A nanobody against the autoinducer 2-degrading protein LsrG

The surface that this nanobody covers on LsrG, an autoinducer 2-degrading protein from Alphaproteobacteria, consists of a helical stretch, the loop after it and part of a strand. Phenylalanines and methionines lie there among lysines and a glutamine. All structures here are models, and every verdict on binding comes from a computed assessment of the interface, not from measurement.

Target sequence: MFVVTVEVVLKEDVIEELRSAFLAMDKASAEEAGCIKYVSSADVHDPRIIRIYEEWESMDALTLHFKTPHMTEFQKVFASVEASSMQAKVYEISRELPFPN

Starting nanobody: QVQLVESGGGLVQAGDSLRLSCAASGRTGIFFSMGWFRQALGKEREFVAVINSVIGTIYYTDSVKGRFTISRDNAKNTVYLQMNSLKPEDTAVYYCARHDLIVTEPTFYEEEADYWGQGTQVTVSS

Predicted complex (target, then binder):
């Protein structure tokens, strides 16, 4: 199992202009084979900060995700959107531990 | 309106190293591919290397694998090409190119490039 974390800090607060693109992307991504979870969130303190949390069954599934039509549409929306920073990380999960008592 | 500026070219001897830089400025989005092409005198421009944003997937043309390394500094919006073990056959004008989408094939087609730099000359003497 793989966890992907994405953090984007937009230069401007344009979340309202982007909301429908995020909703469409999240819905379509969650329906992909091998996608366990795909959720976009706005930071509660700064609406320019967007975080995407993803869980994937395999790196092959994640690779196919970048070839989907909804990913292409999403990228086109963001071609002119400026960010102050962006960080994406992929973690391979060795095991899930029980929540502490 | 993205502008690309290459630097780091020059004259070196076979076996030497050079590092090319390509700084992007203007309205840059978060999804893109950036890479290098080269054109030797009397030849067509050919793909050298590409790196994608987000995950950082990298592709090279076969003739440079193991000698050239492409990398990216997100904070500076800059892509580098580290060229080691240079050969006279590497002599060319090196161009930086950018595509406003992530490339999905193991290459970067010239017709996909939305922006080009002016080029920087690399000359490798024997």
């Amino acid at each position: 199992m793989f966890v992907v974390t994405v953090e984007v800090v937009l230069k401007e607060d344009v979340i309202e202009e982007l909301r429908s693109a995020f909703l469409a992307m999240d819905k379509a991504s969650a329906e992909e084979a091998g996608c366990i979870k795909y959720v976009s969130s706005a930071d509660v303190h700064d609406p320019r900060i967007i975080r995407i949390y993803e869980e994937w069954e395999s790196m092959d599934a994640l690779t196919l995700h970048f070839k989907t039509p909804h990913m292409t549409e999403f990228q086109k929306v963001f071609a002119s959107v400026e960010a102050s920073s962006m960080q994406a990380k992929v973690y391979e999960i060795s095991r899930e531990l029980p929540f502490p008592n | 309106q993205v502008q690309l500026v290459e630097s780091g070219g020059g004259l070196v001897q076979a076996g030497d190293s050079l590092r090319l830089s390509c700084a992007a400025s203007g309205r840059t989005g978060i999804f893109f591919s950036m890479g290098w092409f080269r054109q030797a005198l009397g030849k067509e421009r050919e793909f050298v290397a590409v790196i994608n944003s987000v995950i950082g997937t990298i592709y090279y043309t076969d003739s440079v694998k193991g000698r050239f390394t492409i990398s990216r500094d997100n904070a500076k919006n800059t892509v580098y090409l580290q060229m080691n073990s240079l050969k006279p056959e590497d002599t060319a004008v090196y161009y930086c190119a950018r595509h406003d989408l992530i490339v999905t094939e193991p290459t970067f087609y010239e017709e996909e490039a939305d922006y080009w730099g002016q080029g920087t000359q690399v000359t490798v003497s024997s």

Residues are numbered sequentially along each chain, not by an antibody scheme. Every substitution is in the nanobody, and each mutant is built on and compared with the current lead, initially the starting sequence.

1. What happens when p.Ile102Leu moves a side-chain branch in CDR3? The mutant is expected to be a stronger binder and becomes the current lead. Like isoleucine, leucine rests against the target's Phe66 and Gln75 and hydrogen-bonds to Gln75 through its backbone. The partners are unchanged, so a better fit of shape is only a guess.

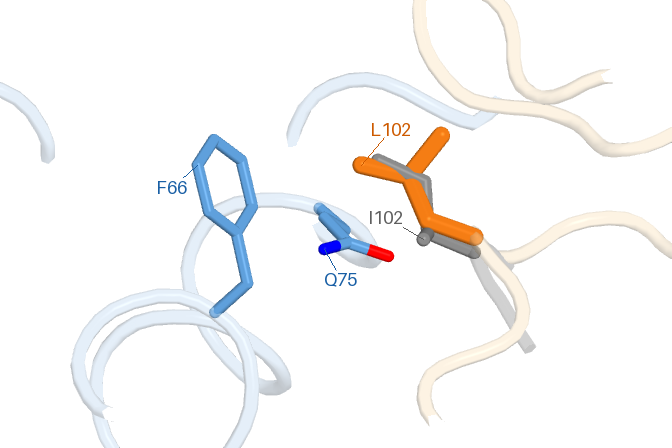
The p.Ile102Leu substitution beside target Phe66 and Gln75, with the old side chain in gray, the new one in orange and target residues in blue. Throughout, dashed lines are the polar contacts of just the one model drawn; the text counts only contacts that most of the models share.

2. What follows if p.Phe31Gly removes a side chain from CDR1? A much weaker binder is expected. Phe31 lies against Phe74, Gln75 and Phe78 on the target's helix, and with glycine the model finds no reliable placement for the nanobody. Losing the ring probably costs buried surface, and glycine may also loosen the loop.

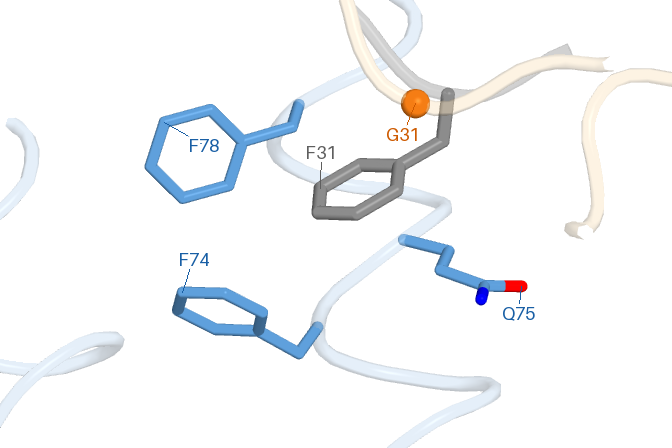
Position 31 with p.Phe31Gly, near target Phe74, Gln75 and Phe78.

3. Does one more carbon in CDR2, through p.Val54Ile, make a difference? Predicted binding stays about level, and valine is retained. Both side chains touch Met86 on the target's strand, so the added carbon finds no new partner.

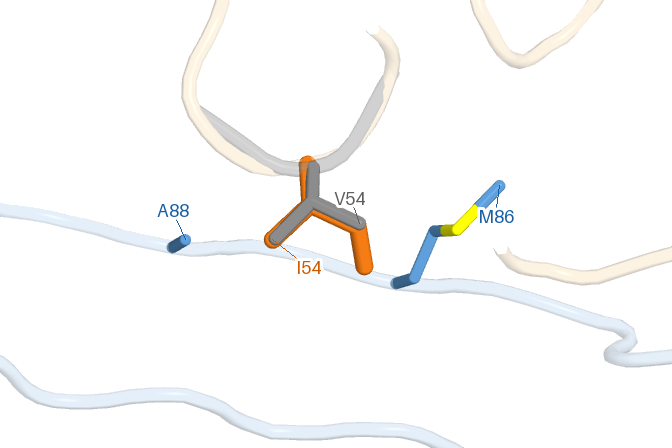
The p.Val54Ile substitution with target Met86 and Ala88.

4. How does a negative charge fare there, with p.Val54Asp? This mutant is expected to be a weaker binder. Aspartate gives up the target's Met86 for Phe66, while the nanobody's Ile55 moves off Phe66 and onto target Ala88 and Val90. A carboxylate is costly to shield from water among nonpolar groups, which may account for both the rearrangement and the decline.

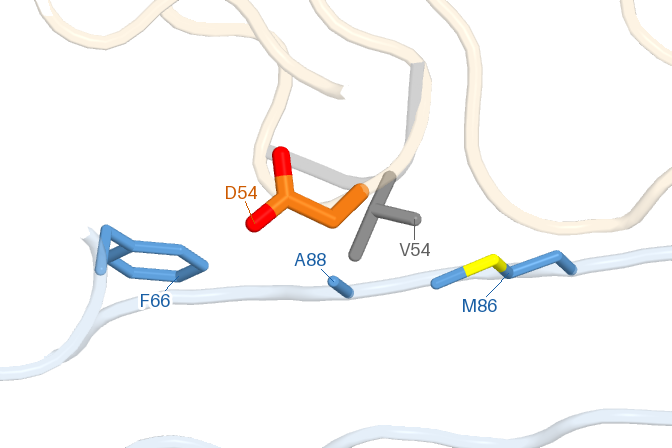
The p.Val54Asp substitution among target Phe66, Met86 and Ala88.

5. What does a small polar side chain do in CDR1, as in p.Phe31Ser? The expectation is a far weaker binder. The ring's contacts with target Phe74, Gln75 and Phe78 give way to an uncertain docking. Serine is less flexible than glycine, so the shared result points more to the missing ring than to a loose backbone.

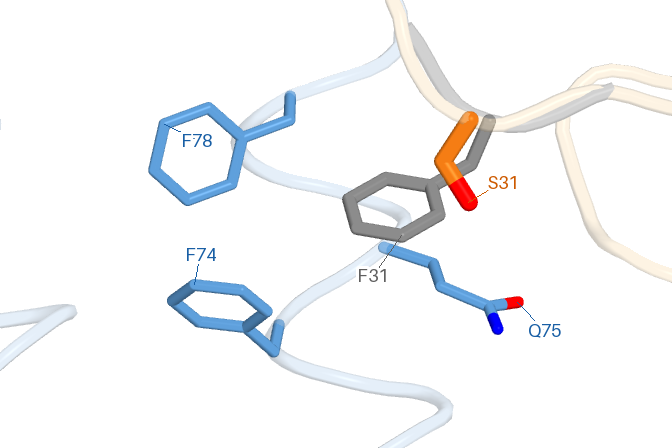
Target Phe74, Gln75 and Phe78 around p.Phe31Ser.

6. How does CDR3 respond to the large indole ring of p.Leu102Trp? A stronger binder is expected, and this mutant takes over as the current lead. Tryptophan keeps leucine's contacts with target Phe66 and Gln75, including the backbone hydrogen bond, and also reaches Met71. Next door, the nanobody's Leu101 gains target Lys76. Methionine packs well against aromatic faces, so the broader coverage plausibly explains the gain.

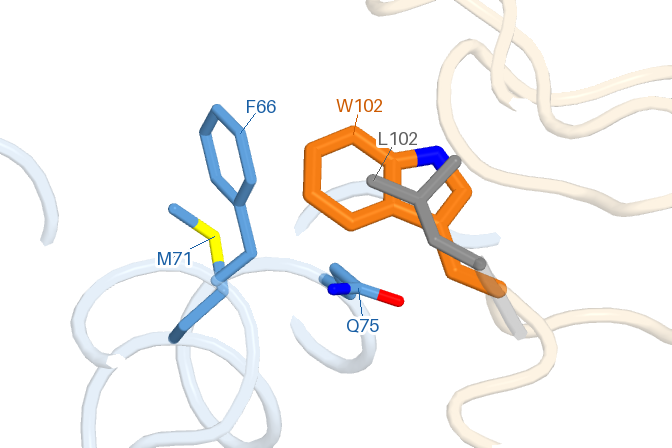
The p.Leu102Trp substitution with target Phe66, Met71 and Gln75.

7. What does the same ring do in CDR2, with p.Val54Trp? The mutant is expected to be neither stronger nor weaker to any clear degree, so valine stays. Tryptophan keeps the contact with target Met86 and adds Val6, while the nanobody's Arg27 comes against target Glu82. There seems to be room for bulk, but extra contacts need not improve the prediction.

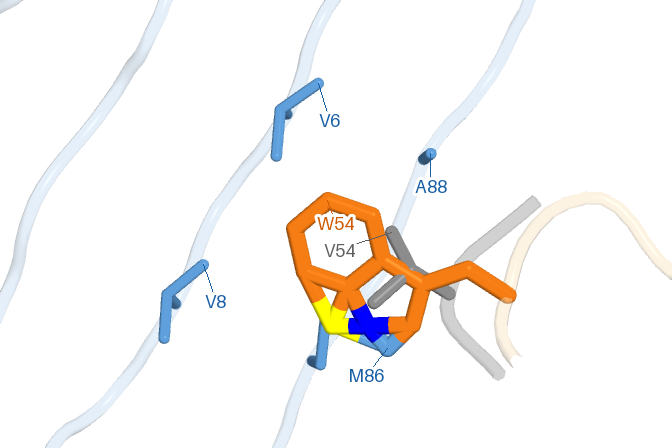
The p.Val54Trp substitution near target Val6, Val8, Met86 and Ala88.

8. What is the effect of the single hydroxyl added by p.Phe31Tyr? It is expected to make a weaker binder. Tyrosine meets the same target residues as phenylalanine, Phe74, Gln75 and Phe78, and the nanobody's Arg27 even gains a hydrogen bond to the backbone of target Ser80. These contacts do not explain the loss, though the hydroxyl may be crowded or left without a partner.

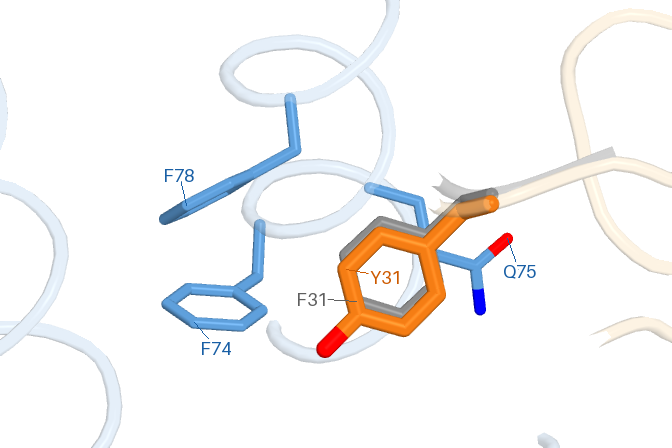
Position 31 with p.Phe31Tyr, beside target Phe74, Gln75 and Phe78.

9. And a two-ring side chain at that position, p.Phe31Trp? Here the expected binder is much weaker. Where phenylalanine sits against target Phe74, Gln75 and Phe78, tryptophan yields no trustworthy arrangement of the complex. Aromatic character alone is apparently not enough, and the indole may be too wide for this spot.

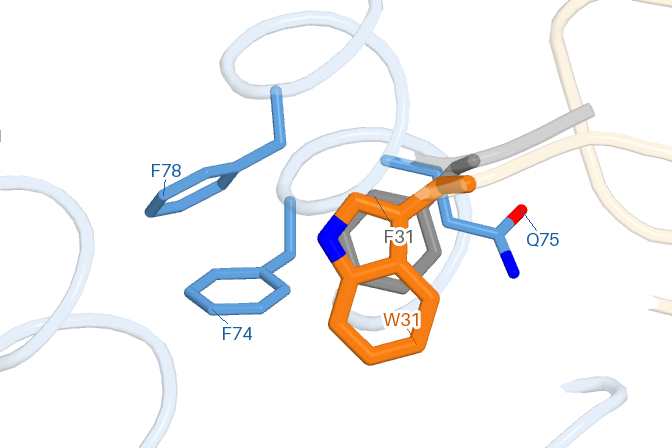
The p.Phe31Trp substitution with target Phe74, Gln75 and Phe78.

10. How does an amide compare with the ring, in p.Phe31Asn? It too is expected to give a far weaker binder. The model cannot settle on a binding position, so no new contacts can be described. Asparagine could in principle hydrogen-bond to target Gln75, but it is short and polar, and probably a poor partner for Phe74 and Phe78.

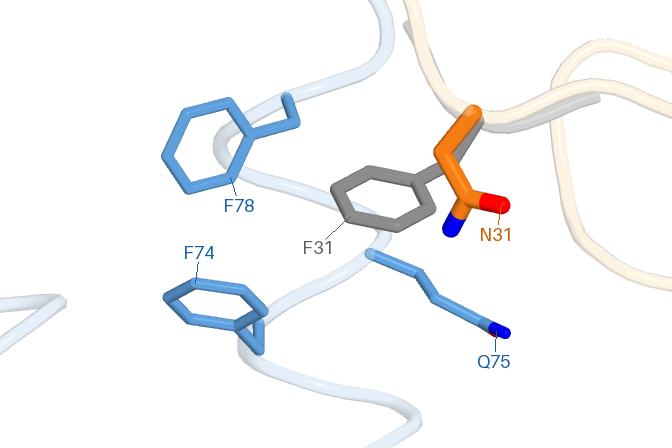
Target Phe74, Gln75 and Phe78 next to p.Phe31Asn.

11. What comes of placing a ring one residue earlier, with p.Ile30Phe? Expected binding is essentially unchanged, and the current lead keeps isoleucine. Ile30 touches Ala83 in the target's loop and Met86 in its strand. Phenylalanine holds both and adds target Val8 and Phe78, which suggests that this patch accepts a larger hydrophobe without rewarding it.

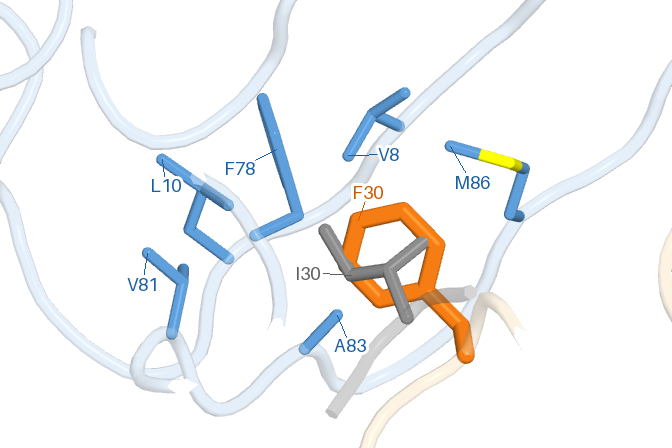
The p.Ile30Phe substitution among target Val8, Phe78, Ala83 and Met86.

12. How much does a methyl group in CDR3 matter, when p.Thr104Ser removes it? The mutant is expected to be a much weaker binder. Threonine leans on the target's Lys67, whereas serine only grazes it. Lysine has a long hydrocarbon stem that a methyl can pack against, and threonine's branch may also steady the loop, though one contact hardly explains so large a drop.

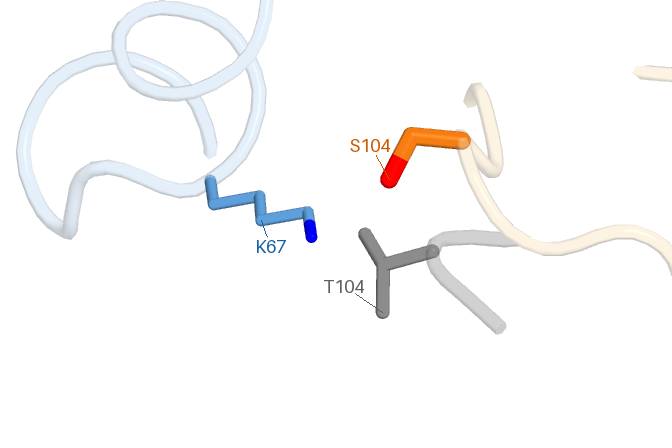
The p.Thr104Ser substitution beside target Lys67.

13. What does serine do elsewhere in CDR3, with p.Leu101Ser? A far weaker binder is again expected. Leu101 lies across the target's Gln75 and Lys76, and with serine the nanobody's placement becomes unreliable. Both target residues have polar tips, but leucine probably uses their carbon stems, which serine is too short and polar to cover.

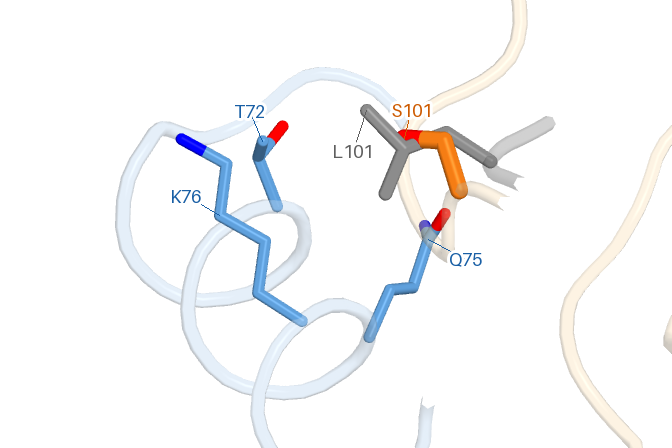
The p.Leu101Ser mutant laid onto the earlier design's pose, with target Thr72, Gln75 and Lys76.

14. What if p.Ile30Thr keeps the branch in CDR1 but introduces a hydroxyl? This is expected to be a much weaker binder. Isoleucine's contacts with target Ala83 and Met86 are replaced by no dependable model of binding. Since phenylalanine is tolerated and threonine is not, sufficient nonpolar surface seems to matter more here than branching.

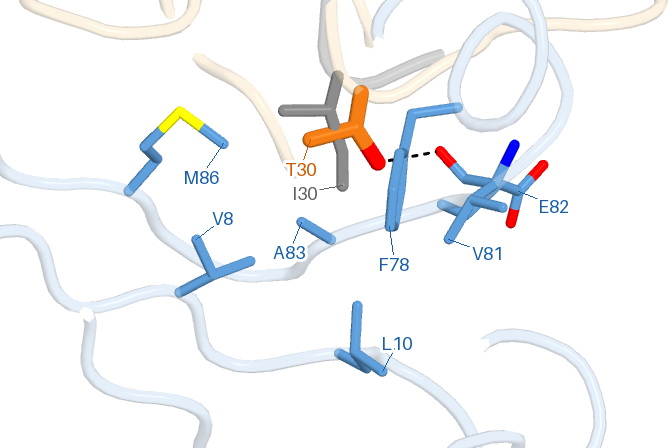
The p.Ile30Thr substitution near target Phe78, Val81, Ala83 and Met86.

15. How does p.Val54Ile behave now that the nanobody carries Trp102? This time it is expected to be a stronger binder, and it becomes the current lead. Isoleucine touches target Met86, just as valine does, so the contacts offer no explanation. The same substitution was neutral alongside Leu102, which may reflect coupling between the loops or simply variation in the predictions.

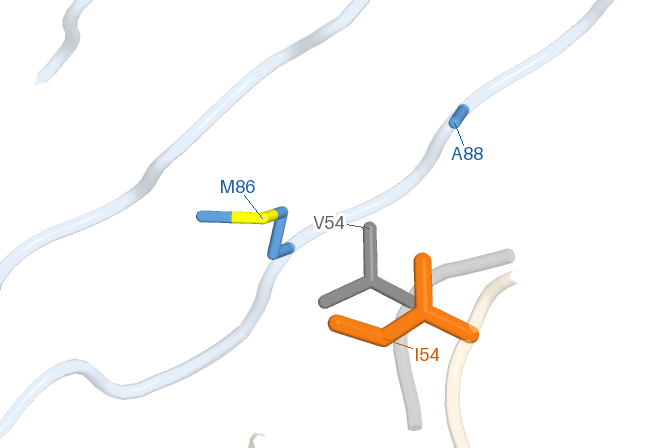
The p.Val54Ile substitution in the Trp102 background, with target Met86 and Ala88.

16. What does a phenol ring bring to that position, through p.Ile54Tyr? The expected result is a far weaker binder. Tyrosine keeps target Met86 and adds Phe66 and Ala88, but the nanobody's Ile55 loses Phe66, as it did with aspartate. Size alone is an unlikely cause, since tryptophan was tolerated. The displacement of Ile55, or a poorly placed polar oxygen, fits the series better.

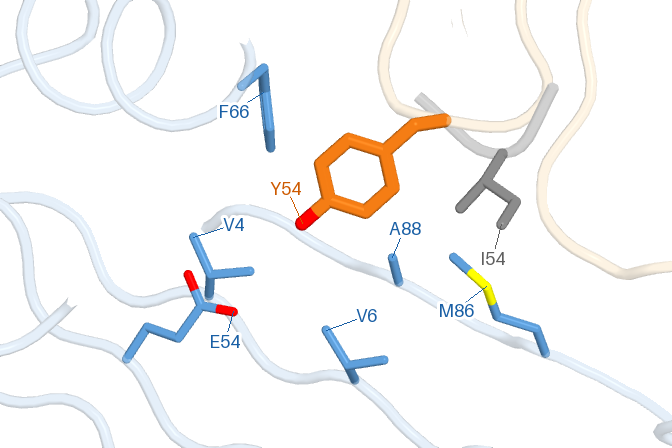
The p.Ile54Tyr substitution among target Val4, Val6, Phe66, Met86 and Ala88.

17. How does an aliphatic hydrophobe serve in CDR1, with p.Phe31Leu? The mutant is expected to be a much weaker binder. In the current lead, Phe31 touches target Met86 as well as Phe74, Gln75 and Phe78, while leucine gives no convincing docked structure. Taken with the other replacements, this suggests that the site needs the size and flat shape of a plain phenyl ring.

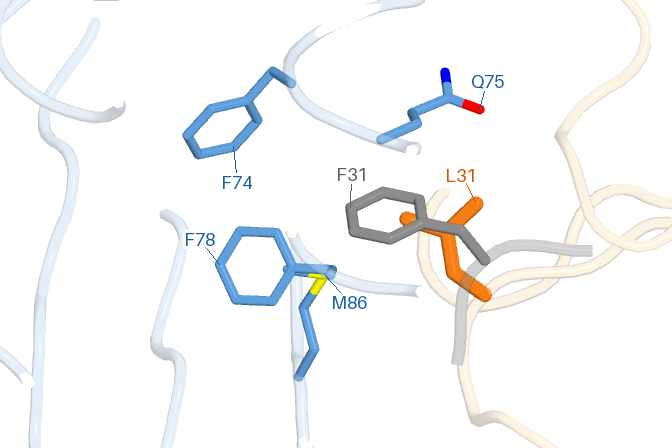
The p.Phe31Leu substitution with target Phe74, Gln75, Phe78 and Met86.

18. What happens with a long, positively charged side chain in CDR3, from p.Leu101Lys? A far weaker binder is expected. Leucine's packing on target Gln75 and Lys76 dwindles to a brush with Thr72 and Gln75. In the nanobody's CDR1, Phe31 loses target Met86, while Ile30 gains Glu82 and a backbone hydrogen bond to Val81. As with serine, lost nonpolar packing is a likely cause, perhaps compounded by repulsion from target Lys76.

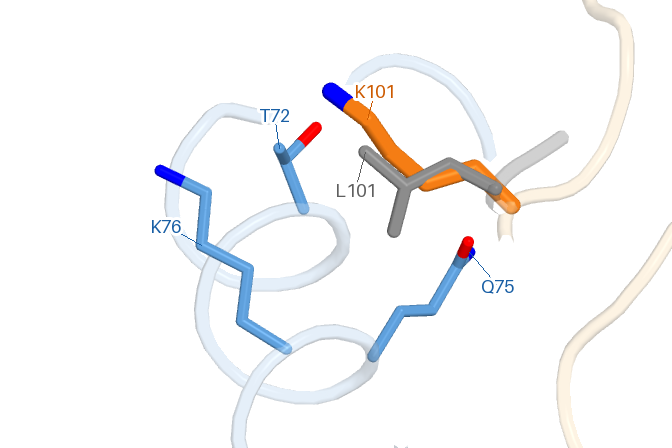
The p.Leu101Lys substitution near target Thr72, Gln75 and Lys76.

19. How does exchanging one aromatic for another, p.Trp102Tyr, turn out? It is expected to produce a weaker binder, so tryptophan stays. Tyrosine retains target Phe66 and Gln75 and the backbone hydrogen bond, but misses Met71. The nanobody's Phe31 also loses target Met86, although its Gly29 and Ile30 gain backbone hydrogen bonds to target Ala79 and Val81, respectively. Of the residues tried at 102, only tryptophan reaches Met71, which may be its advantage.

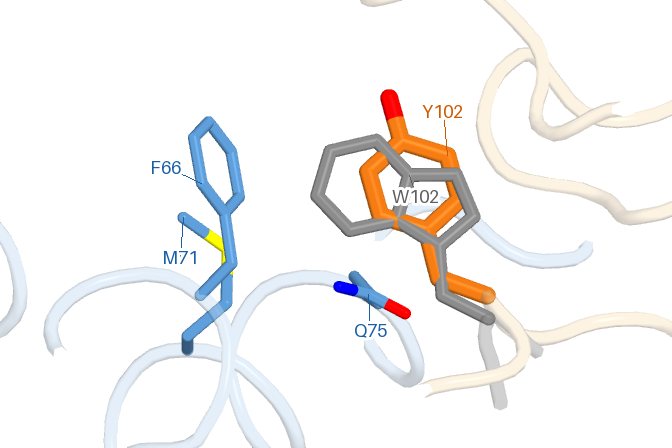
The p.Trp102Tyr substitution with target Phe66, Met71 and Gln75.

The best design overall is the lead from mutant 15, which differs from the start by p.Val54Ile and p.Ile102Trp, the latter reached by way of leucine. It is expected to be a much stronger binder than the starting nanobody, although its modelled interface is only moderately confident.

Final nanobody: QVQLVESGGGLVQAGDSLRLSCAASGRTGIFFSMGWFRQALGKEREFVAVINSIIGTIYYTDSVKGRFTISRDNAKNTVYLQMNSLKPEDTAVYYCARHDLWVTEPTFYEEEADYWGQGTQVTVSS

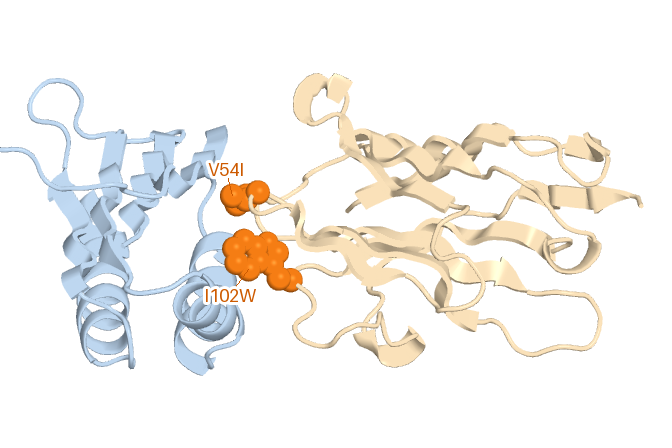
The whole final complex, with the target in pale blue, the nanobody in pale orange and the side chains that differ from the start as orange spheres.

What, then, does this target want from a binder? The predictions favor well-fitted nonpolar side chains along its helical face. Nanobody position 31 calls for phenylalanine against target Phe74, Gln75, Phe78 and Met86, and every replacement tried fares worse. Position 102 does best with tryptophan, spanning target Phe66, Met71 and Gln75 while its backbone hydrogen-bonds to Gln75. Leucine at 101 covers target Gln75 and Lys76, and threonine at 104 rests on Lys67.

Toward the target's loop and strand, the predictions allow more latitude in size. Nanobody position 30 takes isoleucine or phenylalanine against target Ala83 and Met86. Position 54 favors isoleucine on target Met86 and tolerates valine or tryptophan, with the neighbouring Ile55 remaining on target Phe66.

The predictions argue against polar or charged replacements at nanobody positions 30, 31, 54 and 101, against trimming Thr104 to serine, and against changes that draw Ile55 away from target Phe66. Additional contacts or hydrogen bonds are no guarantee of a better prediction, least of all when existing nonpolar packing is given up for them.